# A minibinder against a MogA/MoaB family protein

The target was a MogA/MoaB family molybdenum cofactor biosynthesis protein, or possibly one domain of it. Its site comprised a helix face rich in small side chains, a neighbouring proline and leucine patch, and adjoining strands and loops.

Target sequence: MKTQPKLGASLHAVVITVSDRSARGEREDQSGPAAVDALADAGIPCGPARVVPDGVESVSGAIAAALGDGSRLIITTGGTGVAPRDLTPEGTRPLLRTLLPGISERMRQVNAATIPTAVLSRGIAGIADSVGNRGALVVNLPGSVGGVLDGVTLLAPLVRHVIDQLDGGDH

Starting binder, 64 residues: MSKEDIREFGRKLYKNYLENAEEPDTEGMKEILRETLEELMEKYHGDDFDDDIDDIMDDLDELD

This is the structural model for those sequences.
């Protein structure tokens, strides 16, 4: 049972899976549901993951729509490698007003302890403006289930602090 | 949520996009924003928003 409610009793969170094959129905999305379940276990419920294709415009569109929904936490999974269609950071960056590079650096460090190639991840994190003049935390996670679980484990204790700062700093 | 809040959301997002995108796709981002802003207007203000959306899109064109 969760005993620590968040400021502003409801947190609107969105998980976006970025994958050409999942968007075409050619591969079952495993990382999106894993992120949703891990967030729920941490007391941050959200709806089912939204699946979109790889690409700058696809990612930017999905994030913009989530910001328009009033989301305070937006997590992407997939598209953070070096393959030609891995463009999630490029679709994310233009929407951020503030970069939080320490989050992404820490996630790579934690994951690289067991998977050395994790240092190749190009994922970013930062703050975007959600509708209603509120800030939202946006974080790119790797496309693997393990990477998603590591990422949510790192993020969950930080989310309340970030939202508190965004809300308290605005007063 | 007021119409001015929706207008400010659209302008801030587009301005930040223009400042940070290396090779901006202004037509594509405006289409995304139009759809998002229309959903917001319908949710909070019903079906009388076509002029408001057109005004916001004009504001975005001025930022180009």
């Amino acid at each position: 049972m969760k005993t620590q409610p968040k400021l502003g009793a409801s947190l609107h969170a969105v998980v976006i899976t970025v994958s050409d094959r999942s968007a075409r129905g050619e591969r079952e999305d495993q990382s999106g549901p894993a992120a949703v379940d891990a967030l729920a276990d941490a007391g941050i419920p959200c709806g089912p993951a939204r699946v979109v294709p790889d690409g700058v415009e696809s990612v930017s569109g999905a994030i913009a729509a989530a910001l328009g929904d009033g989301s305070r936490l937006i997590i992407t999974t997939g598209g953070t490698g070096v393959a030609p269609r891995d463009l999630t950071p490029e679709g994310t960056r233009p929407l951020l007003r503030t970069l939080l590079p320490g989050i992404s650096e820490r996630m790579r460090q934690v994951n690289a302890a067991t998977i050395p190639t994790a240092v190749l991840s190009r994922g970013i994190a930062g703050i975007a403006d959600s509708v209603g003049n509120r800030g939202a935390l946006v974080v790119n996670l790797p496309g693997s289930v393990g990477g998603v679980l590591d990422g949510v484990t790192l993020l969950a204790p930080l989310v309340r602090h970030v939202i508190d700062q965004l809300d308290g700093g605005d007063h | 949520m007021s119409k001015e809040d929706i207008r400010e959301f659209g302008r801030k997002l587009y301005k930040n996009y223009l400042e940070n995108a290396e090779e901006p796709d202004t037509e594509g981002m405006k289409e995304i924003l139009r759809e998002t802003l229309e959903e917001l207007m319908e949710k909070y203000h019903g079906d009388d928003f076509d002029d408001d959306i057109d005004d916001i899109m004009d504001d975005l064109d001025e930022l180009d």

Binder helix 1 ran past target residues Arg93 to Arg97 and Asp129 to Asn133, while helix 2 faced the target helix around Gly61 and Gly68. All structures and binding effects here were computed, not measured. Each design was made from the current lead and compared with it.

## Helix 1 and the surface around Pro94

By the model's reckoning, p.Phe9His was a weaker binder than the starting design. Binder Phe9 had rested against target Leu67, Gly68, Ser130 and Val131, whereas the variant could not be placed reliably. A smaller, more polar ring probably suited this largely nonpolar patch less well.

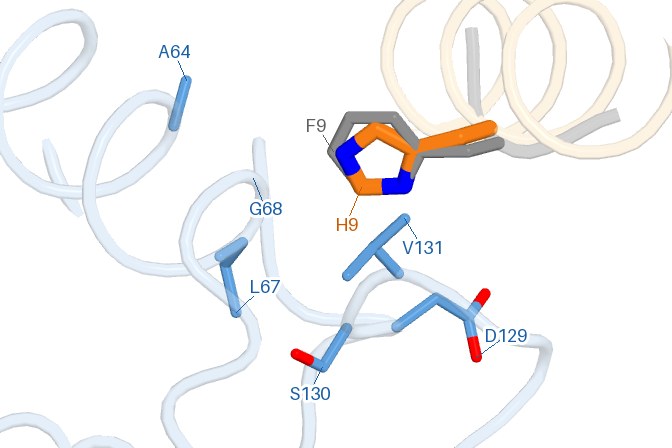
Close-up of p.Phe9His near target Leu67, Gly68 and Val131, with the old side chain gray, the new one orange and target residues blue. The close-ups each come from a single predicted structure, whose polar contacts are dashed; only those that persist from model to model count as bonds in the text.

When p.Glu19Lys was applied, predicted binding strengthened, and this design became the current lead. Neither side chain made lasting contact with the target. Elsewhere, binder Tyr17 gained a backbone-to-backbone hydrogen bond with target Pro94, and binder Ile32 reached target Glu57. Reducing the binder's negative charge may have helped indirectly.

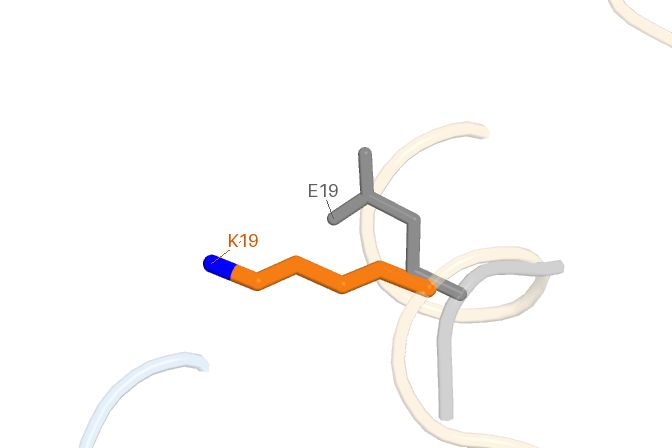
Close-up of p.Glu19Lys, with no target residue near enough to draw.

The binder bearing p.Tyr17Lys was predicted to stick far worse than the current lead. Binder Tyr17 had lain against target Pro94, a favourable pairing of rings. With a flexible, charged lysine there, no dependable binding arrangement emerged.

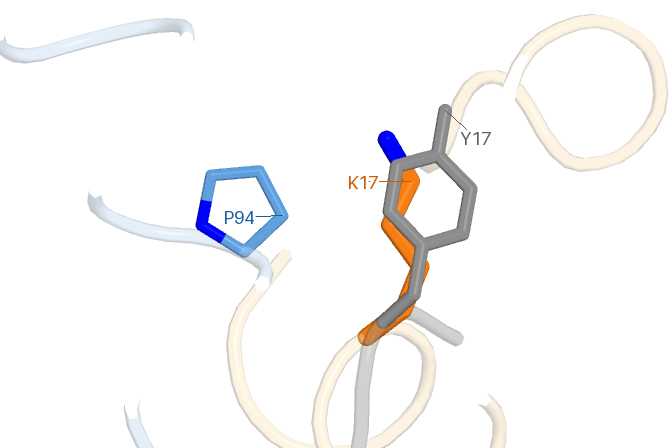
Close-up of p.Tyr17Lys beside target Pro94.

The p.Asn16Trp variant lost much of its predicted affinity. Binder Asn16 had hydrogen-bonded to the target backbone around Leu95 and Leu96 and touched target Arg97. The variant's position was uncertain, but a rigid indole plausibly fitted poorly against these polar groups.

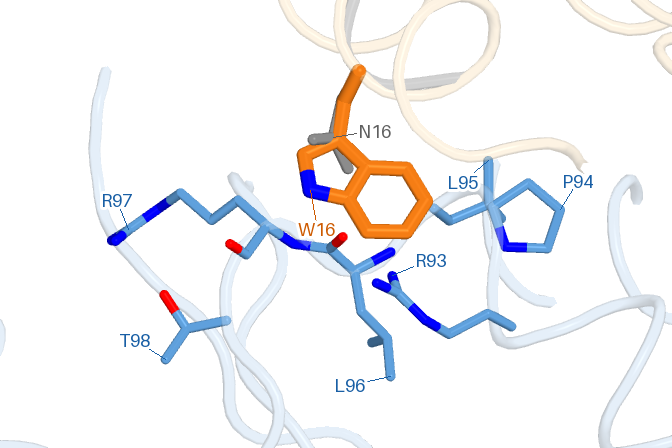
Close-up of p.Asn16Trp, laid onto the earlier design's pose, near target Arg93 to Thr98.

## The alanine face and the flanking contacts

The computed effect of p.Thr36Ile on binding was strongly positive, making it the current lead. Threonine in binder helix 2 had only grazed target Ala64, Ala65 and Gly68. Isoleucine settled against both alanines, although binder Ile32 lost its contact with target Glu57. Replacing a hydroxyl with more hydrocarbon probably filled the space over these small nonpolar residues.

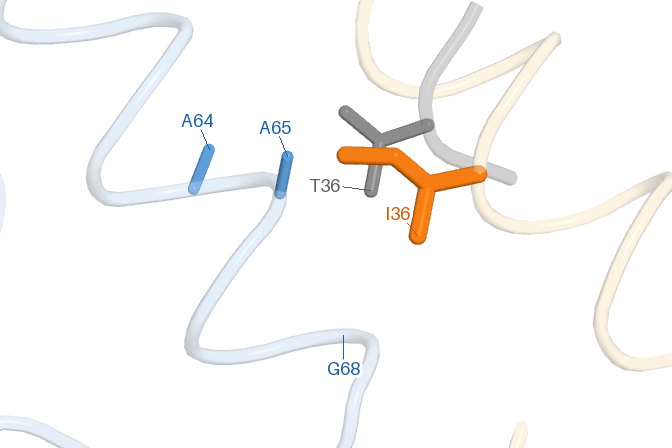
Close-up of p.Thr36Ile with target Ala64, Ala65 and Gly68.

With p.Leu13Ile, the binder appeared in the model to bind about as tightly, and the lead stayed unchanged. Binder Leu13 had nestled against target Ala64 and Leu95, while isoleucine merely brushed Leu67, Leu95 and Asp129. Binder Met1 gained contact with target Gly132, and binder Asn16 lost its bond to the target Leu95 backbone. The position seemed to tolerate either hydrophobic shape.

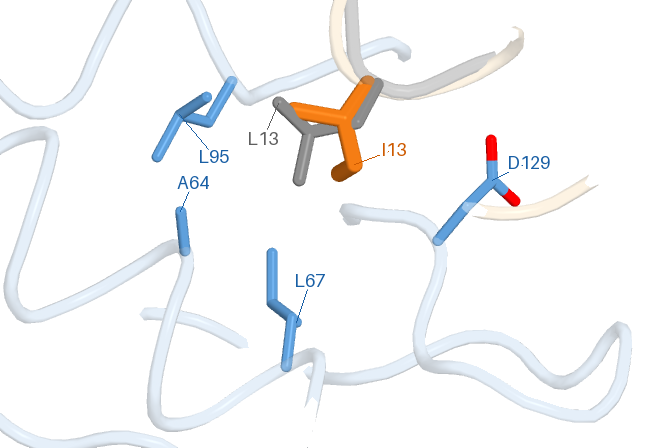
Close-up of p.Leu13Ile with target Ala64, Leu67, Leu95 and Asp129.

The model rated p.Met1Phe/p.Tyr17Ser/p.Ala21Gly a far weaker binder than the current lead. Binder Phe1 added target Gly132 to the existing Val131 contact. Ser17 still touched target Pro94, but Gly21 gave up alanine's contact with it. Binder Asn16 exchanged its bonds to the target Leu95 and Leu96 backbone for one to Asp129. Thinner cover over the proline was a plausible cause, though no substitution was isolated.

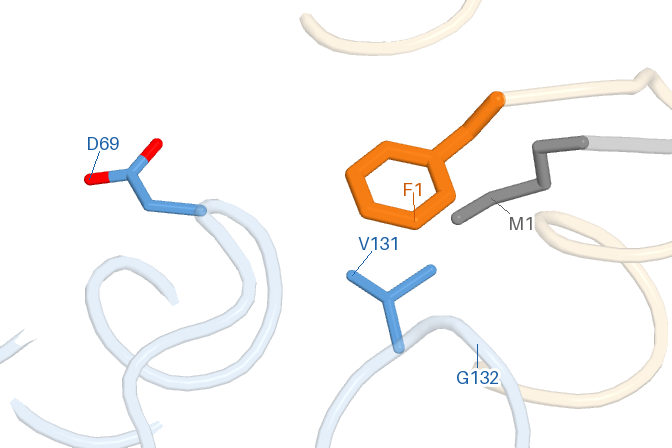
Close-up of p.Met1Phe with target Asp69, Val131 and Gly132.

Once p.Met1Arg/p.Glu22Asp/p.Ile36Phe was applied, predicted binding weakened sharply. Binder Met1 had touched target Val131, Ile36 had covered the target alanines, and Glu22 had no regular partner. The variant found no reliable placement. Phenylalanine may have been too bulky, or arginine unsuited to the valine, but their effects could not be separated.

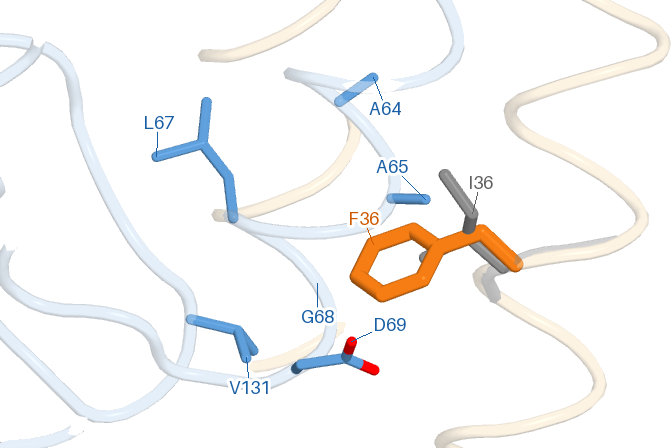
Close-up of p.Ile36Phe, laid onto the earlier design's pose, near target Ala64, Ala65 and Gly68.

## The Pro94 to Arg97 segment and Asp129

The binder carrying p.Tyr17Gln was expected to stick far worse than the current lead. Glutamine kept the backbone bond and contact with target Pro94 and also reached Leu95. However, binder Asn16 lost its bonds to the target backbone, and binder Asn20 lost its bond to target Arg93. The tyrosine ring may have helped hold these neighbours in position.

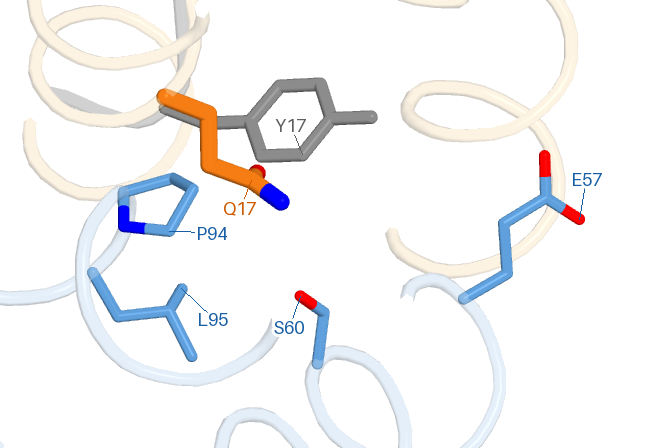
Close-up of p.Tyr17Gln with target Glu57, Ser60, Pro94 and Leu95.

The p.Asn16Tyr variant suffered a large drop in predicted affinity. Tyrosine still leaned on target Arg97 but did not reproduce asparagine's bonds to the Leu95 and Leu96 backbone, and binder Asn20 again released target Arg93. As with tryptophan, a stiff aromatic group seemed ill-suited to this polar spot.

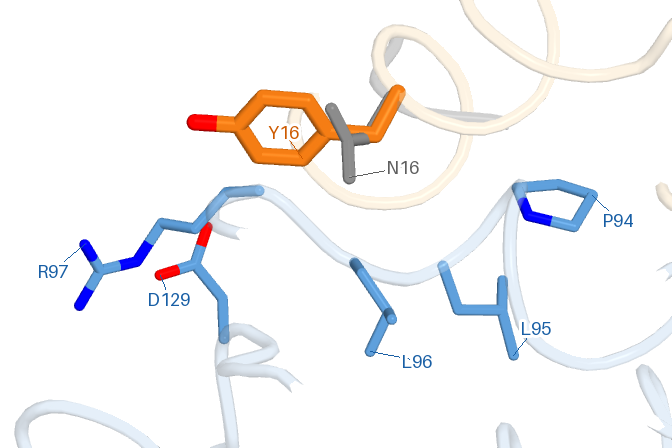
Close-up of p.Asn16Tyr with target Pro94 to Arg97 and Asp129.

The modelled effect of p.Lys12Arg/p.Tyr17Arg/p.Asp25Ser was strongly negative, and the variant's placement was unresolved. In the lead, binder Lys12 lay against target Asp129, Tyr17 covered target Pro94, and Asp25 sat near the similarly charged target Glu57. Any relief of that repulsion was apparently outweighed. Losing tyrosine was a likely contributor, given the earlier single substitutions.

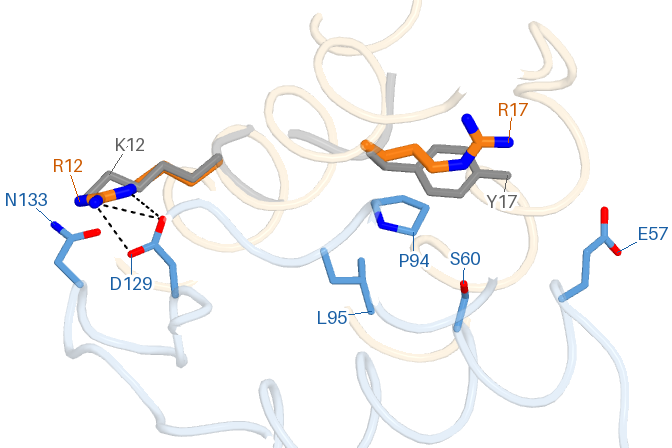
Close-up of p.Lys12Arg/p.Tyr17Arg with target Glu57, Pro94, Leu95, Asp129 and Asn133.

## The rim near Glu57, Ser60 and Arg93

With p.Ile32Gln, the binder appeared to hold on about as tightly in the prediction, so the lead was retained. Isoleucine's contact with target Gly61 gave way to a hydrogen bond from glutamine to the target Glu57 backbone, and binder Met1 picked up target Gly132. A polar bond apparently could stand in for nonpolar contact here.

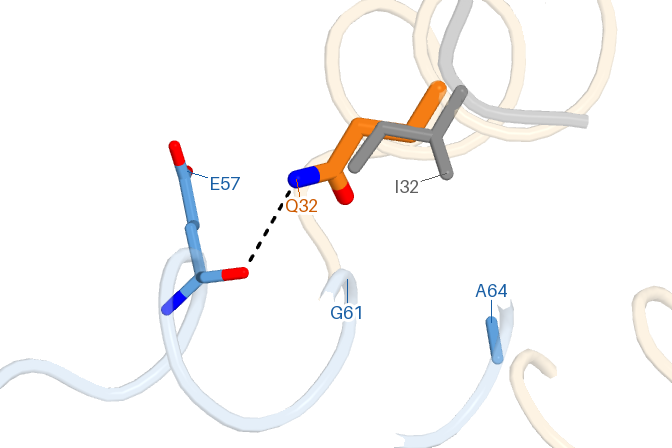
Close-up of p.Ile32Gln with target Glu57, Gly61 and Ala64.

According to the model, p.Asn20Gln was a weaker binder than the current lead. Glutamine preserved the hydrogen bonds to target Arg93 and the Leu96 backbone, along with the Pro94 contact, but no longer lay snugly against Arg93. The extra methylene may have loosened the fit and added flexibility.

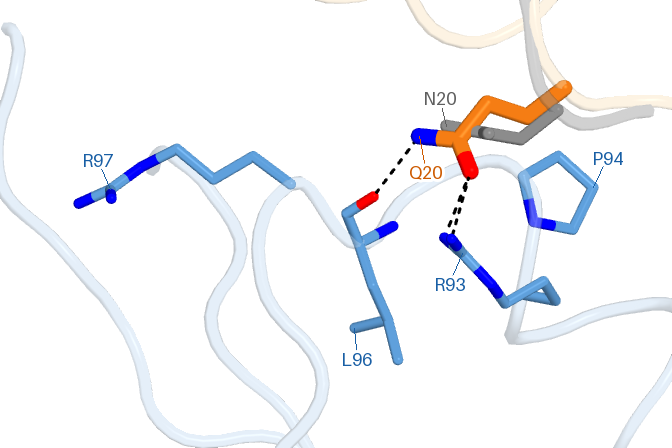
Close-up of p.Asn20Gln with target Arg93, Pro94, Leu96 and Arg97.

On introducing p.Met29Arg, computed binding weakened greatly, and no trustworthy arrangement was found. Binder Met29 had only skimmed target Ser60, which did not explain so large an effect. Arginine may have put charge into a sheltered space or disturbed the binder's own fold.

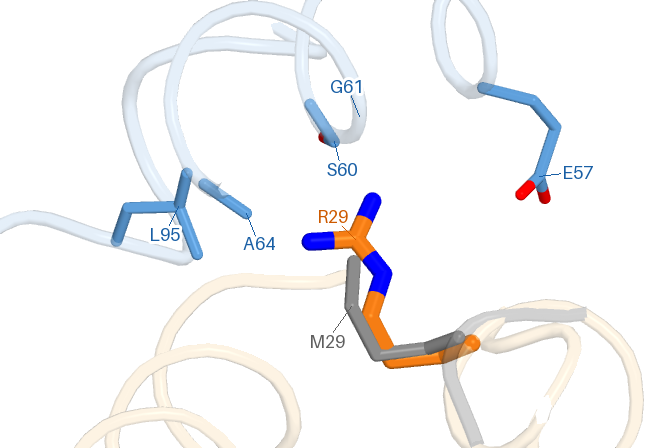
Close-up of p.Met29Arg, laid onto the earlier design's pose, near target Glu57, Ser60, Gly61 and Leu95.

## Helix 1 between Leu95 and Asp129

The binder bearing p.Asn16Arg/p.Asp54Glu/p.Glu62Ala was predicted to stick better and became the current lead. In place of asparagine's backbone bonds, binder Arg16 stretched along target Leu95, Leu96 and Arg97 and formed a salt bridge with Asp129. Binder Lys12 also bridged to that aspartate, while binder Asn20 lost contact with target Arg93. Binder positions 54 and 62, in helix 3, had no stable target contact before or after. Arginine's flexible reach and charge offered the likeliest explanation, although it was not tested alone.

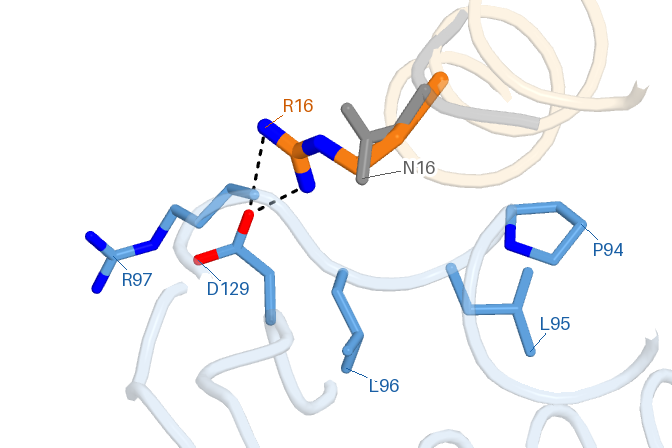
Close-up of p.Asn16Arg with target Pro94 to Arg97 and Asp129.

The p.Phe9Leu/p.Lys12Pro/p.Leu13Ile variant lost predicted affinity heavily and could not be positioned with confidence. It removed binder Phe9's ring from the target Leu67 and Val131 patch, and binder Lys12's bonds to target Asp129 and Asn133. Proline probably also disrupted helix 1. Isoleucine at binder position 13 was less suspect, having been tolerated alone in an earlier lead.

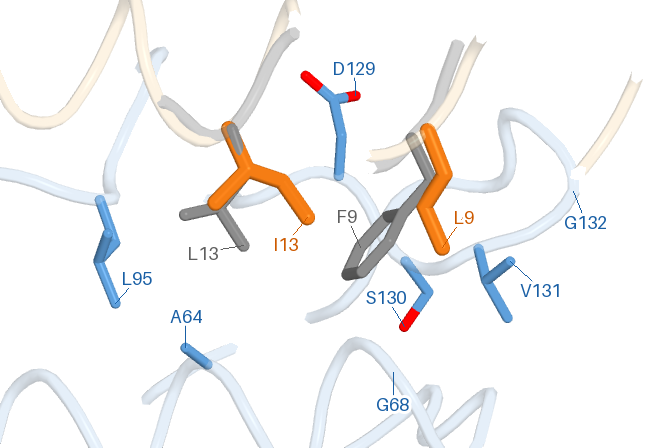
Close-up of p.Phe9Leu/p.Leu13Ile, laid onto the earlier design's pose, near target Ala64, Gly68, Leu95 and Val131.

The predicted effect of p.Tyr17Leu was markedly negative. Leucine touched target Pro94 and Leu95 just as tyrosine had, so the contacts did not account for the loss. Hydrophobicity alone seemed insufficient, suggesting that tyrosine's broad ring or hydroxyl mattered.

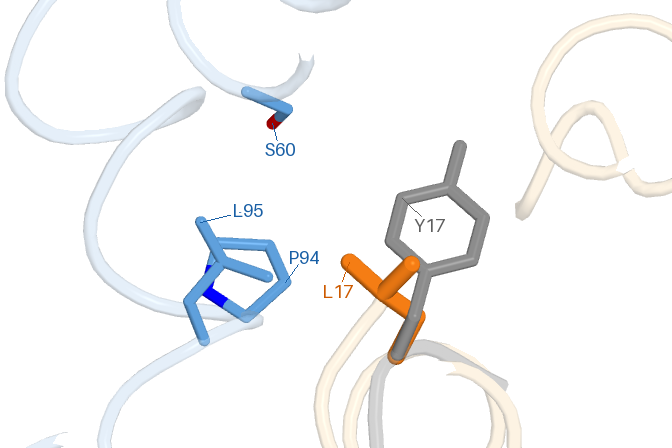
Close-up of p.Tyr17Leu with target Ser60, Pro94 and Leu95.

With p.Arg16Asn/p.Tyr17Gln/p.Leu40Arg, the modelled binder appeared to bind far less tightly. Binder Asn16 made only glancing contacts, without the salt bridge to target Asp129, while Gln17 stayed against target Pro94 and Leu95. Binder Arg40, replacing a lightly engaged leucine, touched target Gly68 and bridged to Asp69. That new bridge apparently did not offset the other changes, of which p.Tyr17Gln had already fared badly alone.

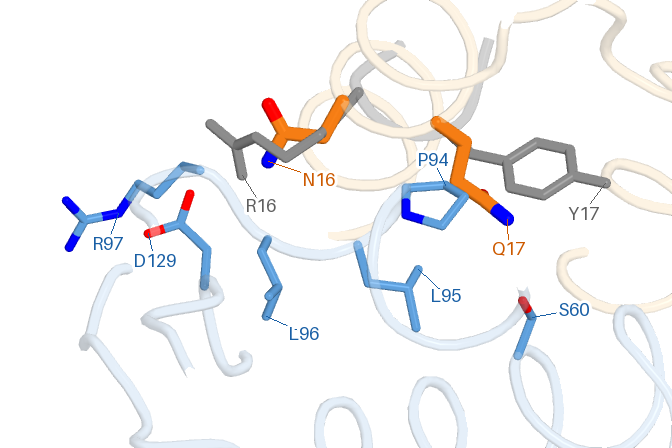
Close-up of p.Arg16Asn/p.Tyr17Gln with target Pro94 to Arg97 and Asp129.

## The assembled interface

The best design carried p.Asn16Arg/p.Glu19Lys/p.Thr36Ile/p.Asp54Glu/p.Glu62Ala. It was predicted to bind far better than the starting design, with a confidently modelled interface.

Final binder: MSKEDIREFGRKLYKRYLKNAEEPDTEGMKEILREILEELMEKYHGDDFDDDIEDIMDDLDALD

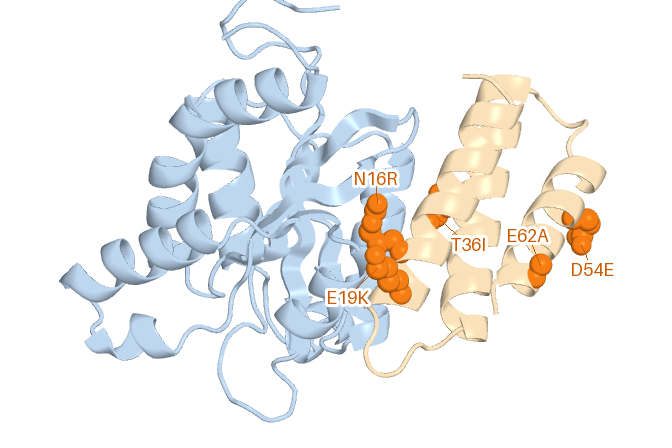
The whole final complex, with the target pale blue, the binder pale orange and side chains that differ from the start as orange spheres.

The predictions favoured nonpolar cover at three places: binder Phe9 over target Leu67, Gly68 and Val131, binder Tyr17 over target Pro94 and Leu95, and binder Ile36 over target Ala64 and Ala65. They also favoured binder Lys12 and Arg16 facing target Asp129, though that support came from combined substitutions. Binder position 20 preferred the shorter amide, and position 19 preferred lysine to glutamate despite lying outside the contacts. Position 13 accepted leucine or isoleucine, and position 32 isoleucine or glutamine.

The predictions argued against replacing binder Tyr17, although no other aromatic was tried there. They also disfavoured large aromatics at binder position 16, histidine at 9, arginine at 29 and, less certainly, phenylalanine at 36 or proline within helix 1.